# A nanobody against a bacterial killer suppression protein

Let's begin with the surface our nanobody covers: a largely helical patch on a bacterial killer suppression protein, where nonpolar side chains lie among charged ones and loops form the edge.

The target: MDIVFKSRKLEKLFLEEKALVRKWGPEQAEKIKLRLTQLIAAENLETLRTLPQMRAHELSGNRAGEISLDIKHPYRLLVKPDYENPPRKDDGGLDWRKITKIKILGVVDTHG

The starting nanobody: EVQLVESGGGLVQAGGSLRLSCVASGIDIANNPMAWYRQPPGNERDWVATILREMIGYADSVKGRFTVSRDNAKNTLYLQMNSLEPEDTATYYCWDAKNRIWGQGTLVTVSS

Structure prediction before any mutation:
Amino acid sequence: MDIVFKSRKLEKLFLEEKALVRKWGPEQAEKIKLRLTQLIAAENLETLRTLPQMRAHELSGNRAGEISLDIKHPYRLLVKPDYENPPRKDDGGLDWRKITKIKILGVVDTHG
Amino acid sequence: EVQLVESGGGLVQAGGSLRLSCVASGIDIANNPMAWYRQPPGNERDWVATILREMIGYADSVKGRFTVSRDNAKNTLYLQMNSLEPEDTATYYCWDAKNRIWGQGTLVTVSS
């Protein structure tokens, strides 16, 4: 898929392996790198459902419209469709088969 | 009009090496997310490797044997394949993740 980043600062952090290791340590950096390569390799967002360790799912509440991807616990990689009006199914949910552009939002601790 | 043209495939003995090329036109590969895929006979396309700027990732099955590189002046993506095994027999495809364009493919046959 086409990938953009929320900011240039985030892009530099994620694409420079030494910077990523320095911020998150080697194990988390490897997981983040794996997720980025999987996102680029995927034809659309639906492809991620074939990768169960990713546990890709839509968030709710104040993060509605964002998608969570598993990395090293307790952190998640957050992304969203890079659209002003993302493609949706008739039931109002995101149409993952039609989503081919995503924005990387960052790493967060979403675990309670 | 985006086009990707792979070349460099052929017949090679196990343990041998090949270098594949993907010449791009209508895009600038320097900043596009690009990937290599392969399709073994009678099977689905499998992800091989991804490149976005400095970030390069490999499938576990090829890590340490395959190397991705690019020549921005020639707008060409490369896949150096070493220590080839019969299981590497496939049609190899270049993928532009931004525009979702496939190349025509180049056949690699590894004999034992």

Numbering runs sequentially along each chain, with no antibody scheme. The binder's CDR2 lies against target Leu15, Lys33, Leu36, Thr37 and Ile40. Its framework residues Tyr37 and Trp47 meet target Ala41, while CDR3 reaches the target's N-terminus, Glu43 and Thr100.

Every structure and verdict here comes from computation, and nothing has been measured. All substitutions are in the binder, and we compare each mutant with the incumbent, the best design so far.

## 1. T50R/G57S

Under T50R/G57S, predicted affinity falls sharply. In CDR2, Thr50 rests against target Thr37 and Ile40, while Gly57 skims Lys33 and Thr37. The mutant cannot be placed reliably, so we have no new contacts to read. Both substitutions add bulk near the helix, and either could crowd it.

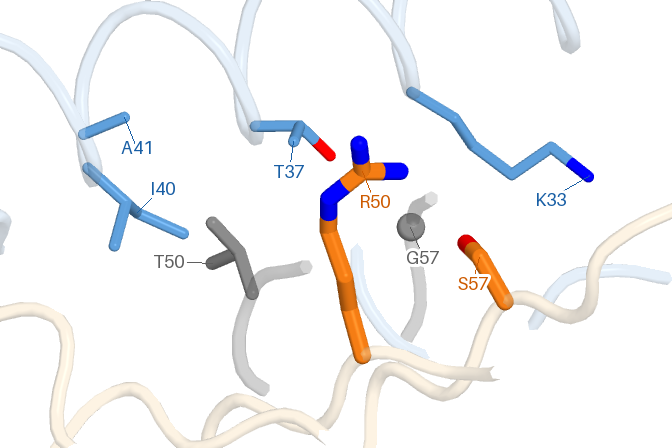
T50R/G57S near target Lys33, Thr37, Ile40 and Ala41, with old side chains gray, new ones orange and target residues blue. Throughout, dashed lines are the polar contacts of just the one model drawn; the text follows the consensus of the predictions, so the two can differ.

## 2. D28S/E54F

Relative to the incumbent, D28S/E54F makes a better predicted binder. CDR1 position 28 has no lasting contact either way. In CDR2, Glu54 only grazes target Leu15, whereas Phe54 settles against it, plausibly a better match for a nonpolar neighbor. The pose also shifts, moving binder Trp47 from target Thr37 and Ala41 to Leu34, Gln38 and Leu51. We cannot divide the credit, and both substitutions go forward.

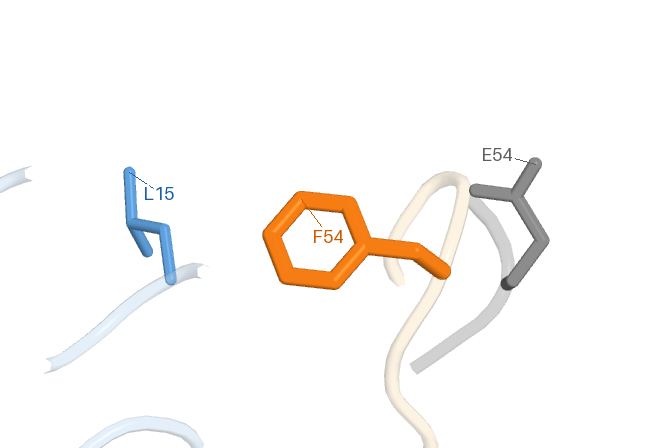
E54F beside target Leu15, with the two binders overlaid.

## 3. R100L

When introduced into this binder, R100L severely impairs predicted binding. Arg100, in CDR3, hydrogen-bonds to the backbone of target Glu43 and leans on Glu43 and Thr100. Leucine's side chain cannot make that bond, which may be why the mutant has no dependable pose.

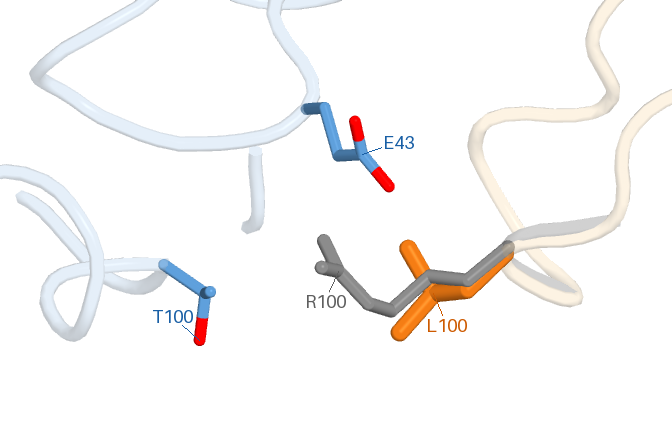
R100L beside target Glu43 and Thr100.

## 4. F54V/A97F

Under F54V/A97F, computed affinity drops steeply, and the binder's placement becomes uncertain. Phe54 had covered target Leu15, while Ala97 in CDR3 only brushed Ile40 and Ala41. Valine may fall short of Leu15, or the new ring at 97 may not fit; this pair cannot tell us which.

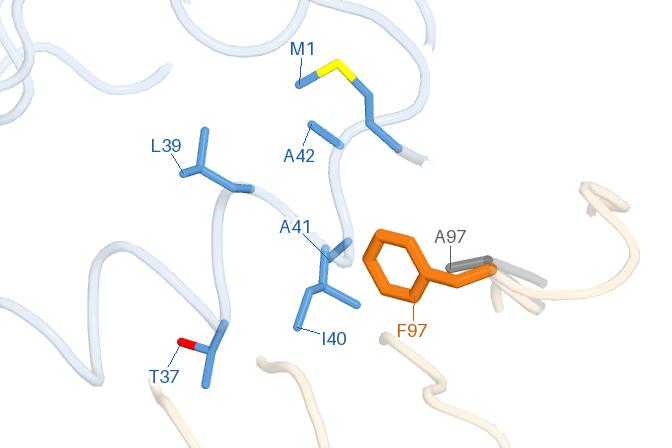
A97F near target Met1, Thr37, Ile40 and Ala41.

## 5. P33S

Relative to the incumbent, P33S makes a far poorer predicted binder, with no trustworthy pose. Pro33, in CDR1, sits against target Ile40. Serine trades that nonpolar ring for a hydroxyl and frees the backbone, so the loss could reflect packing, loop shape or both.

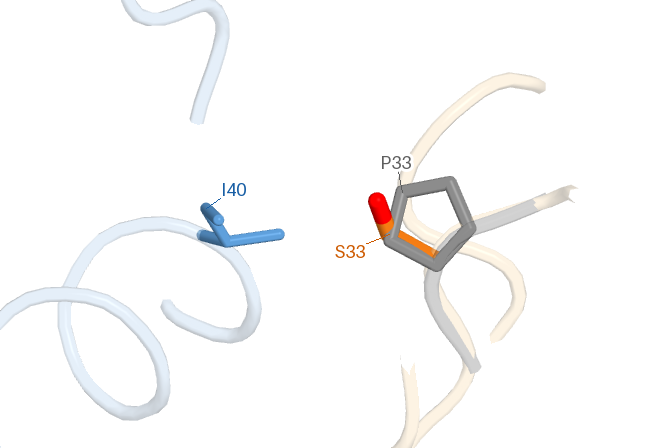
P33S beside target Ile40.

## 6. A35D/L52Q

Introducing A35D/L52Q greatly weakens predicted binding and leaves the pose unresolved. Ala35, in CDR1, lightly touches target Ala41, and Leu52, in CDR2, contacts Ile40. Both replacements bring polar groups toward nonpolar surface, where shedding water is probably costly.

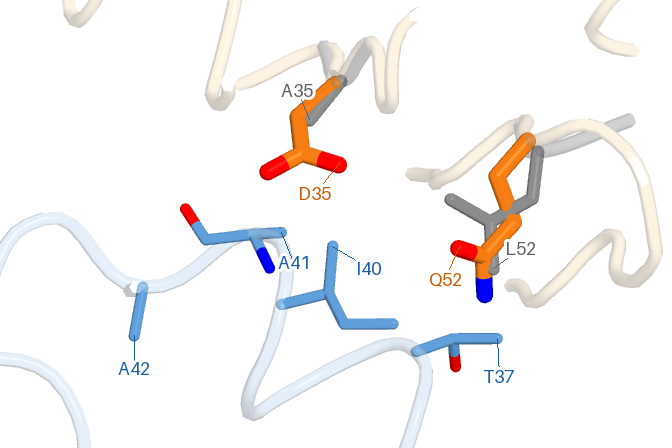
A35D/L52Q near target Thr37, Ile40, Ala41 and Ala42.

## 7. P33W/L52W

Under P33W/L52W, predicted affinity moves far downward, and no credible arrangement emerges. Binder Pro33 and Leu52 both lie against target Ile40. Tryptophan offers plenty of nonpolar surface, but two such rings converging on one isoleucine may be more than the space allows.

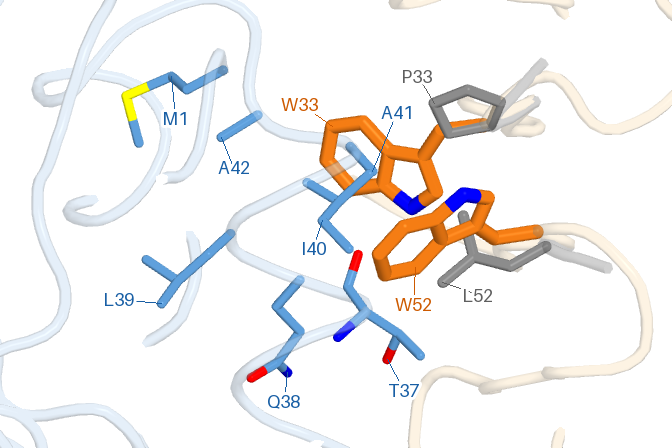
P33W/L52W around target Ile40 and its neighbors.

## 8. F54K/I56K

Relative to the incumbent, F54K/I56K makes a poorer predicted binder. Lys54 exchanges the contact with target Leu15 for a salt bridge to Glu16, and CDR2 position 56 stays marginal, near Lys33 instead of Thr37. The pose shifts, returning binder Trp47 to target Thr37 and Ala41. Notice that the new salt bridge is not enough, perhaps because it has to compete with water.

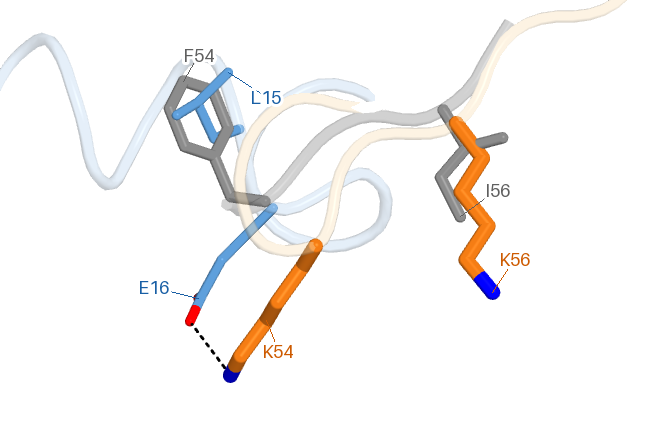
F54K/I56K with target Leu15 and Glu16, the two binders overlaid.

## 9. R100N

In this binder, R100N badly impairs predicted binding, and the pose is in doubt. Asparagine can donate a hydrogen bond, but it is uncharged and much shorter than arginine. It probably cannot reach the target's Glu43 backbone or Thr100.

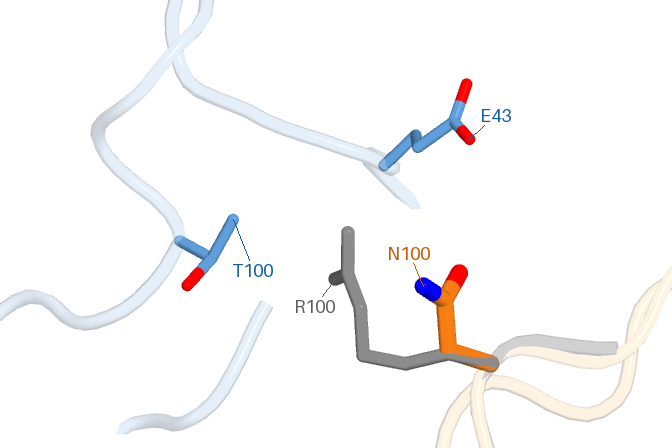
R100N beside target Glu43 and Thr100.

## 10. M55L/A97P

Under M55L/A97P, predicted affinity rises. In CDR2, Leu55 keeps methionine's contacts with target Lys33 and Thr37 but lets go of Leu36. In CDR3, Pro97 lies against Ile40, which alanine barely reached, and may also stiffen the loop. Elsewhere, binder Thr50 replaces Leu52 against Ile40, Trp47 regains target Thr37, and Trp102 loses Glu43. Neither substitution is tested alone, and both join the incumbent.

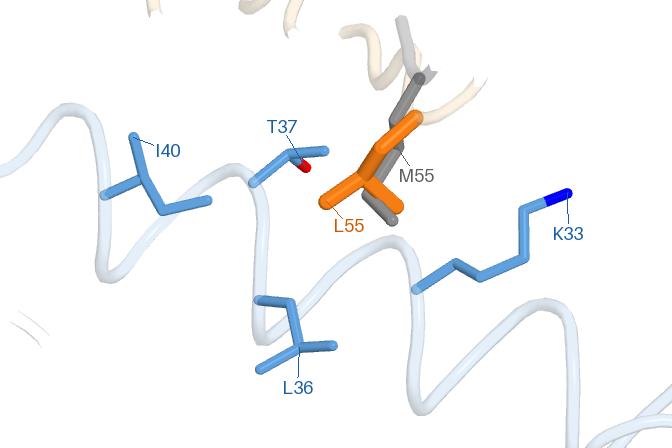
M55L beside target Lys33, Leu36, Thr37 and Ile40.

## 11. G57Q

Relative to the incumbent, G57Q makes a much poorer predicted binder, one that cannot be positioned with confidence. Gly57 hardly touches target Thr37, yet it matters. It may leave room for the helix, or permit a backbone shape that other residues resist.

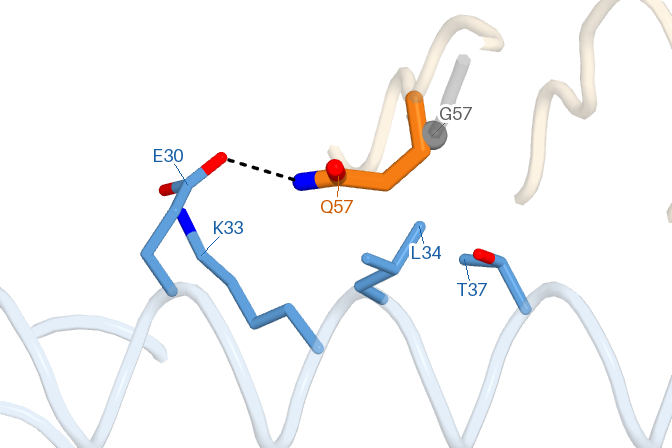
G57Q near target Glu30, Lys33, Leu34 and Thr37.

## 12. L52Y

When introduced into this binder, L52Y improves predicted binding. Leu52 by now only skims target Ile40, and the longer tyrosine restores the contact, presumably by filling the gap with its flat ring. Binder Phe54 also gains target Lys33, while Thr50 loses Ile40 and Leu55 loses Thr37. Here a single substitution earns the credit, and we keep it.

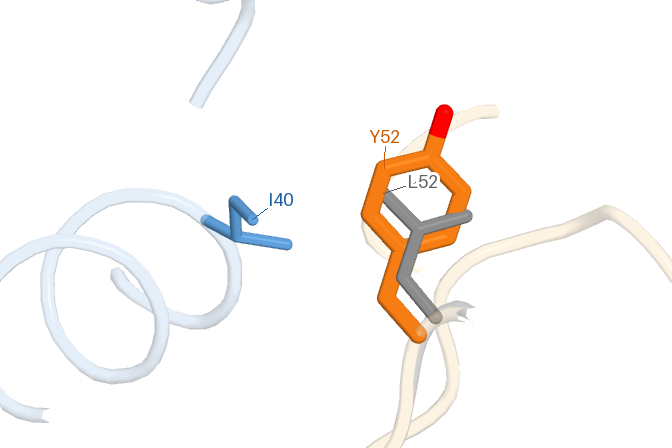
L52Y beside target Ile40.

## 13. R100Q

Under R100Q, computed affinity declines. Gln100 preserves the hydrogen bond to the target's Glu43 backbone but loses the contact with Thr100, and binder Thr50 returns to Ile40. The setback is milder than with leucine or asparagine, though those were tried in an earlier incumbent. Together they suggest that both reach and hydrogen bonding count, with charge possibly helping.

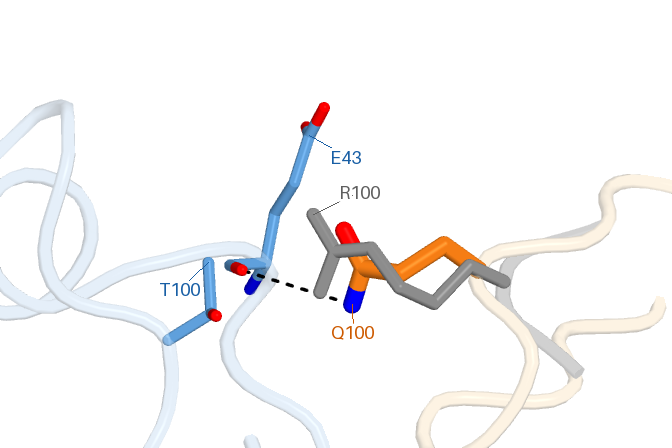
R100Q beside target Glu43 and Thr100.

## 14. G57F

Relative to the incumbent, G57F makes a far weaker predicted binder, without a convincing pose. Gly57 sits at the edge of contact with target Leu34 and Thr37. An aromatic side chain fares no better than a polar one, pointing to space or backbone geometry as the constraint.

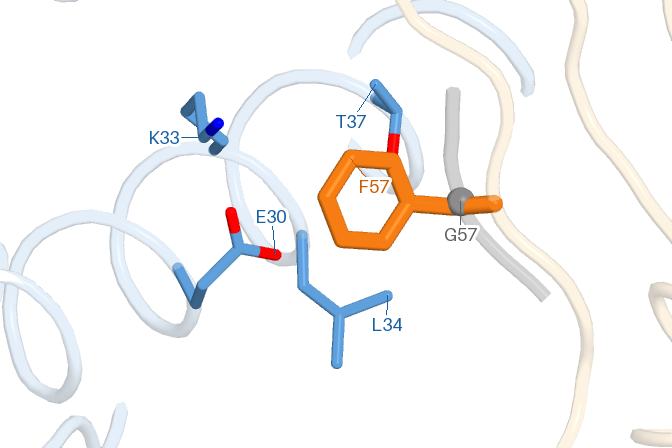
G57F near target Glu30, Lys33, Leu34 and Thr37.

## 15. L55I/I56A

Introducing L55I/I56A impairs predicted binding. Ile55 retains target Lys33 and Leu36 and adds Thr37, while position 56 remains peripheral. Binder Phe54 loses target Leu15 and Lys33, although Tyr52 picks up Leu15, Thr50 gains Ile40 and Trp47 gains Ala41. With so much exchanged, the contacts do not clearly explain the decline.

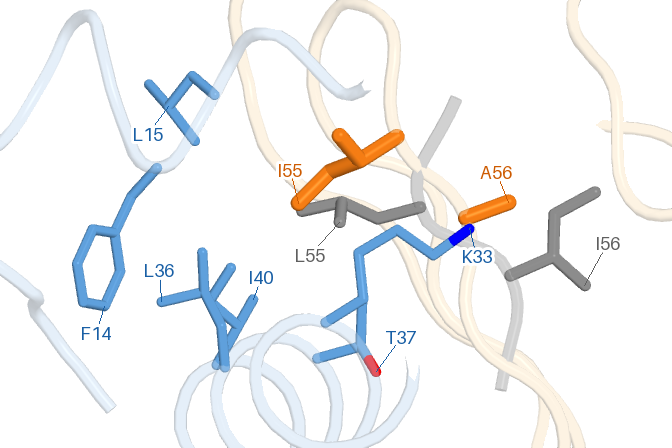
L55I/I56A near target Leu15, Lys33, Leu36 and Thr37.

## 16. L55R/Y58F

Under L55R/Y58F, predicted affinity plunges, and no reliable complex is found. Leu55 had rested on target Lys33 and Leu36, so arginine would bring positive charge beside a lysine and a nonpolar patch. That is a plausible cause, but CDR2's Tyr58, which grazed target Leu34, also loses its hydroxyl.

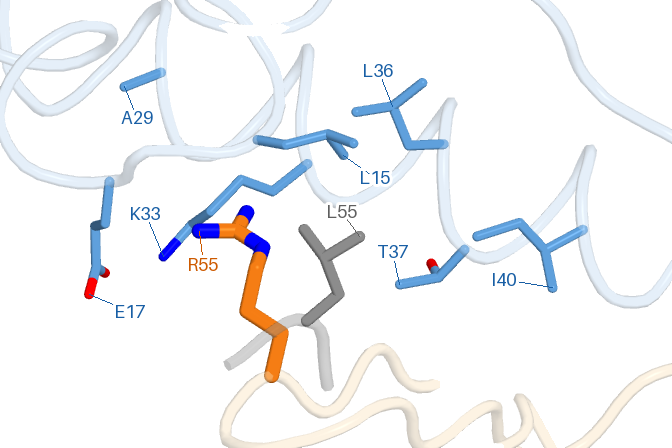
L55R near target Leu15, Lys33, Leu36 and Thr37.

## 17. F54E/L55M

Relative to the incumbent, F54E/L55M makes a roughly equivalent predicted binder, so the incumbent stays. Both positions revert to their starting residues. Glu54 gives up the ring's contacts with target Leu15, Glu17 and Lys33, but Met55 spreads across Leu15, Lys33, Leu36 and Thr37. Binder Thr50 regains target Ile40, and binder Lys63 forms a salt bridge with Glu30. These gains may offset the missing ring.

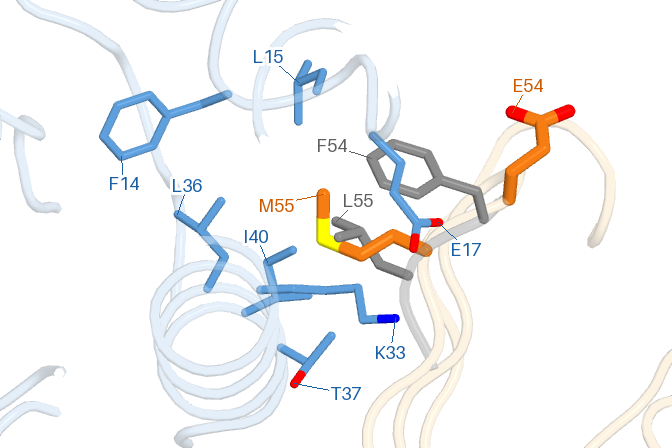
F54E/L55M near target Leu15, Glu17, Lys33, Leu36 and Thr37.

## 18. T50D/F54W

When introduced into this binder, T50D/F54W strongly impairs predicted binding and leaves the pose unsettled. Thr50 hydrogen-bonds to the backbone of target Thr37 and nestles against Thr37 and Ala41; aspartate would put a charge there and remove the hydroxyl. Trp54 may also be too large for phenylalanine's place by target Leu15, Glu17 and Lys33.

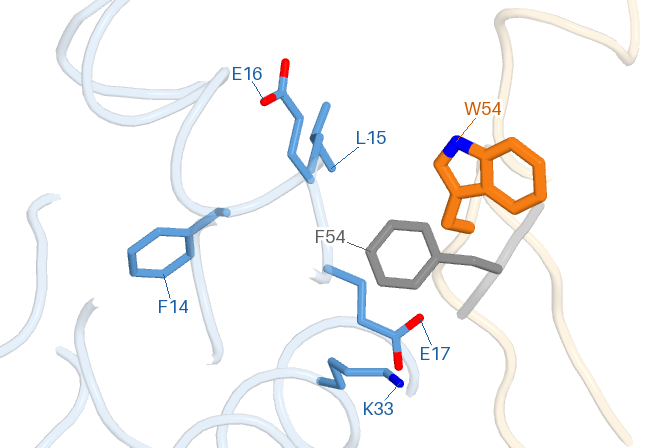
F54W near target Leu15, Glu17 and Lys33.

## What this target wants

The best design overall is the incumbent from mutant 12, carrying D28S/L52Y/E54F/M55L/A97P. It is predicted to bind far better than the starting nanobody, with a confidently modelled interface.

Its sequence: EVQLVESGGGLVQAGGSLRLSCVASGISIANNPMAWYRQPPGNERDWVATIYRFLIGYADSVKGRFTVSRDNAKNTLYLQMNSLEPEDTATYYCWDPKNRIWGQGTLVTVSS

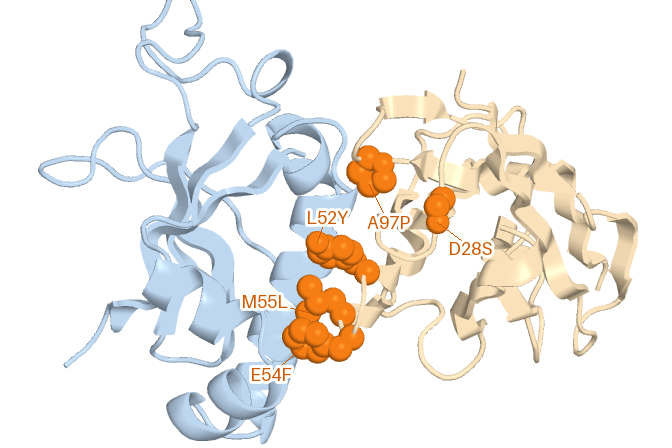
The whole final complex, with the target pale blue, the binder pale orange and side chains that differ from the start as orange spheres.

The predictions favor a close, largely nonpolar fit around target Ile40, supplied by binder Pro33, Tyr52 and Pro97. They also favor nonpolar cover for target Leu15, Lys33 and Leu36, from either Phe54 with Leu55 or, about equally well, Met55 beside Glu54.

Hydrogen bonds to the target's backbone accompany this packing. Binder Thr50 bonds to target Thr37, binder Tyr37 and Trp95 to Ala41, and Arg100 to Glu43. Position 100 prefers arginine's long, hydrogen-bonding side chain to every replacement tried. Binder Trp47 covers target Leu34, Thr37, Gln38 and Leu51, though, like Tyr37 and Trp95, it is never substituted.

The clearest things to avoid are adding a side chain at Gly57, shortening Arg100 and replacing Pro33 with serine. The paired substitutions argue more tentatively against charge at 35, 50 or 55, and against crowding Ile40 with very large rings. Throughout, the predictions favor side chains sized to the space beside this helix.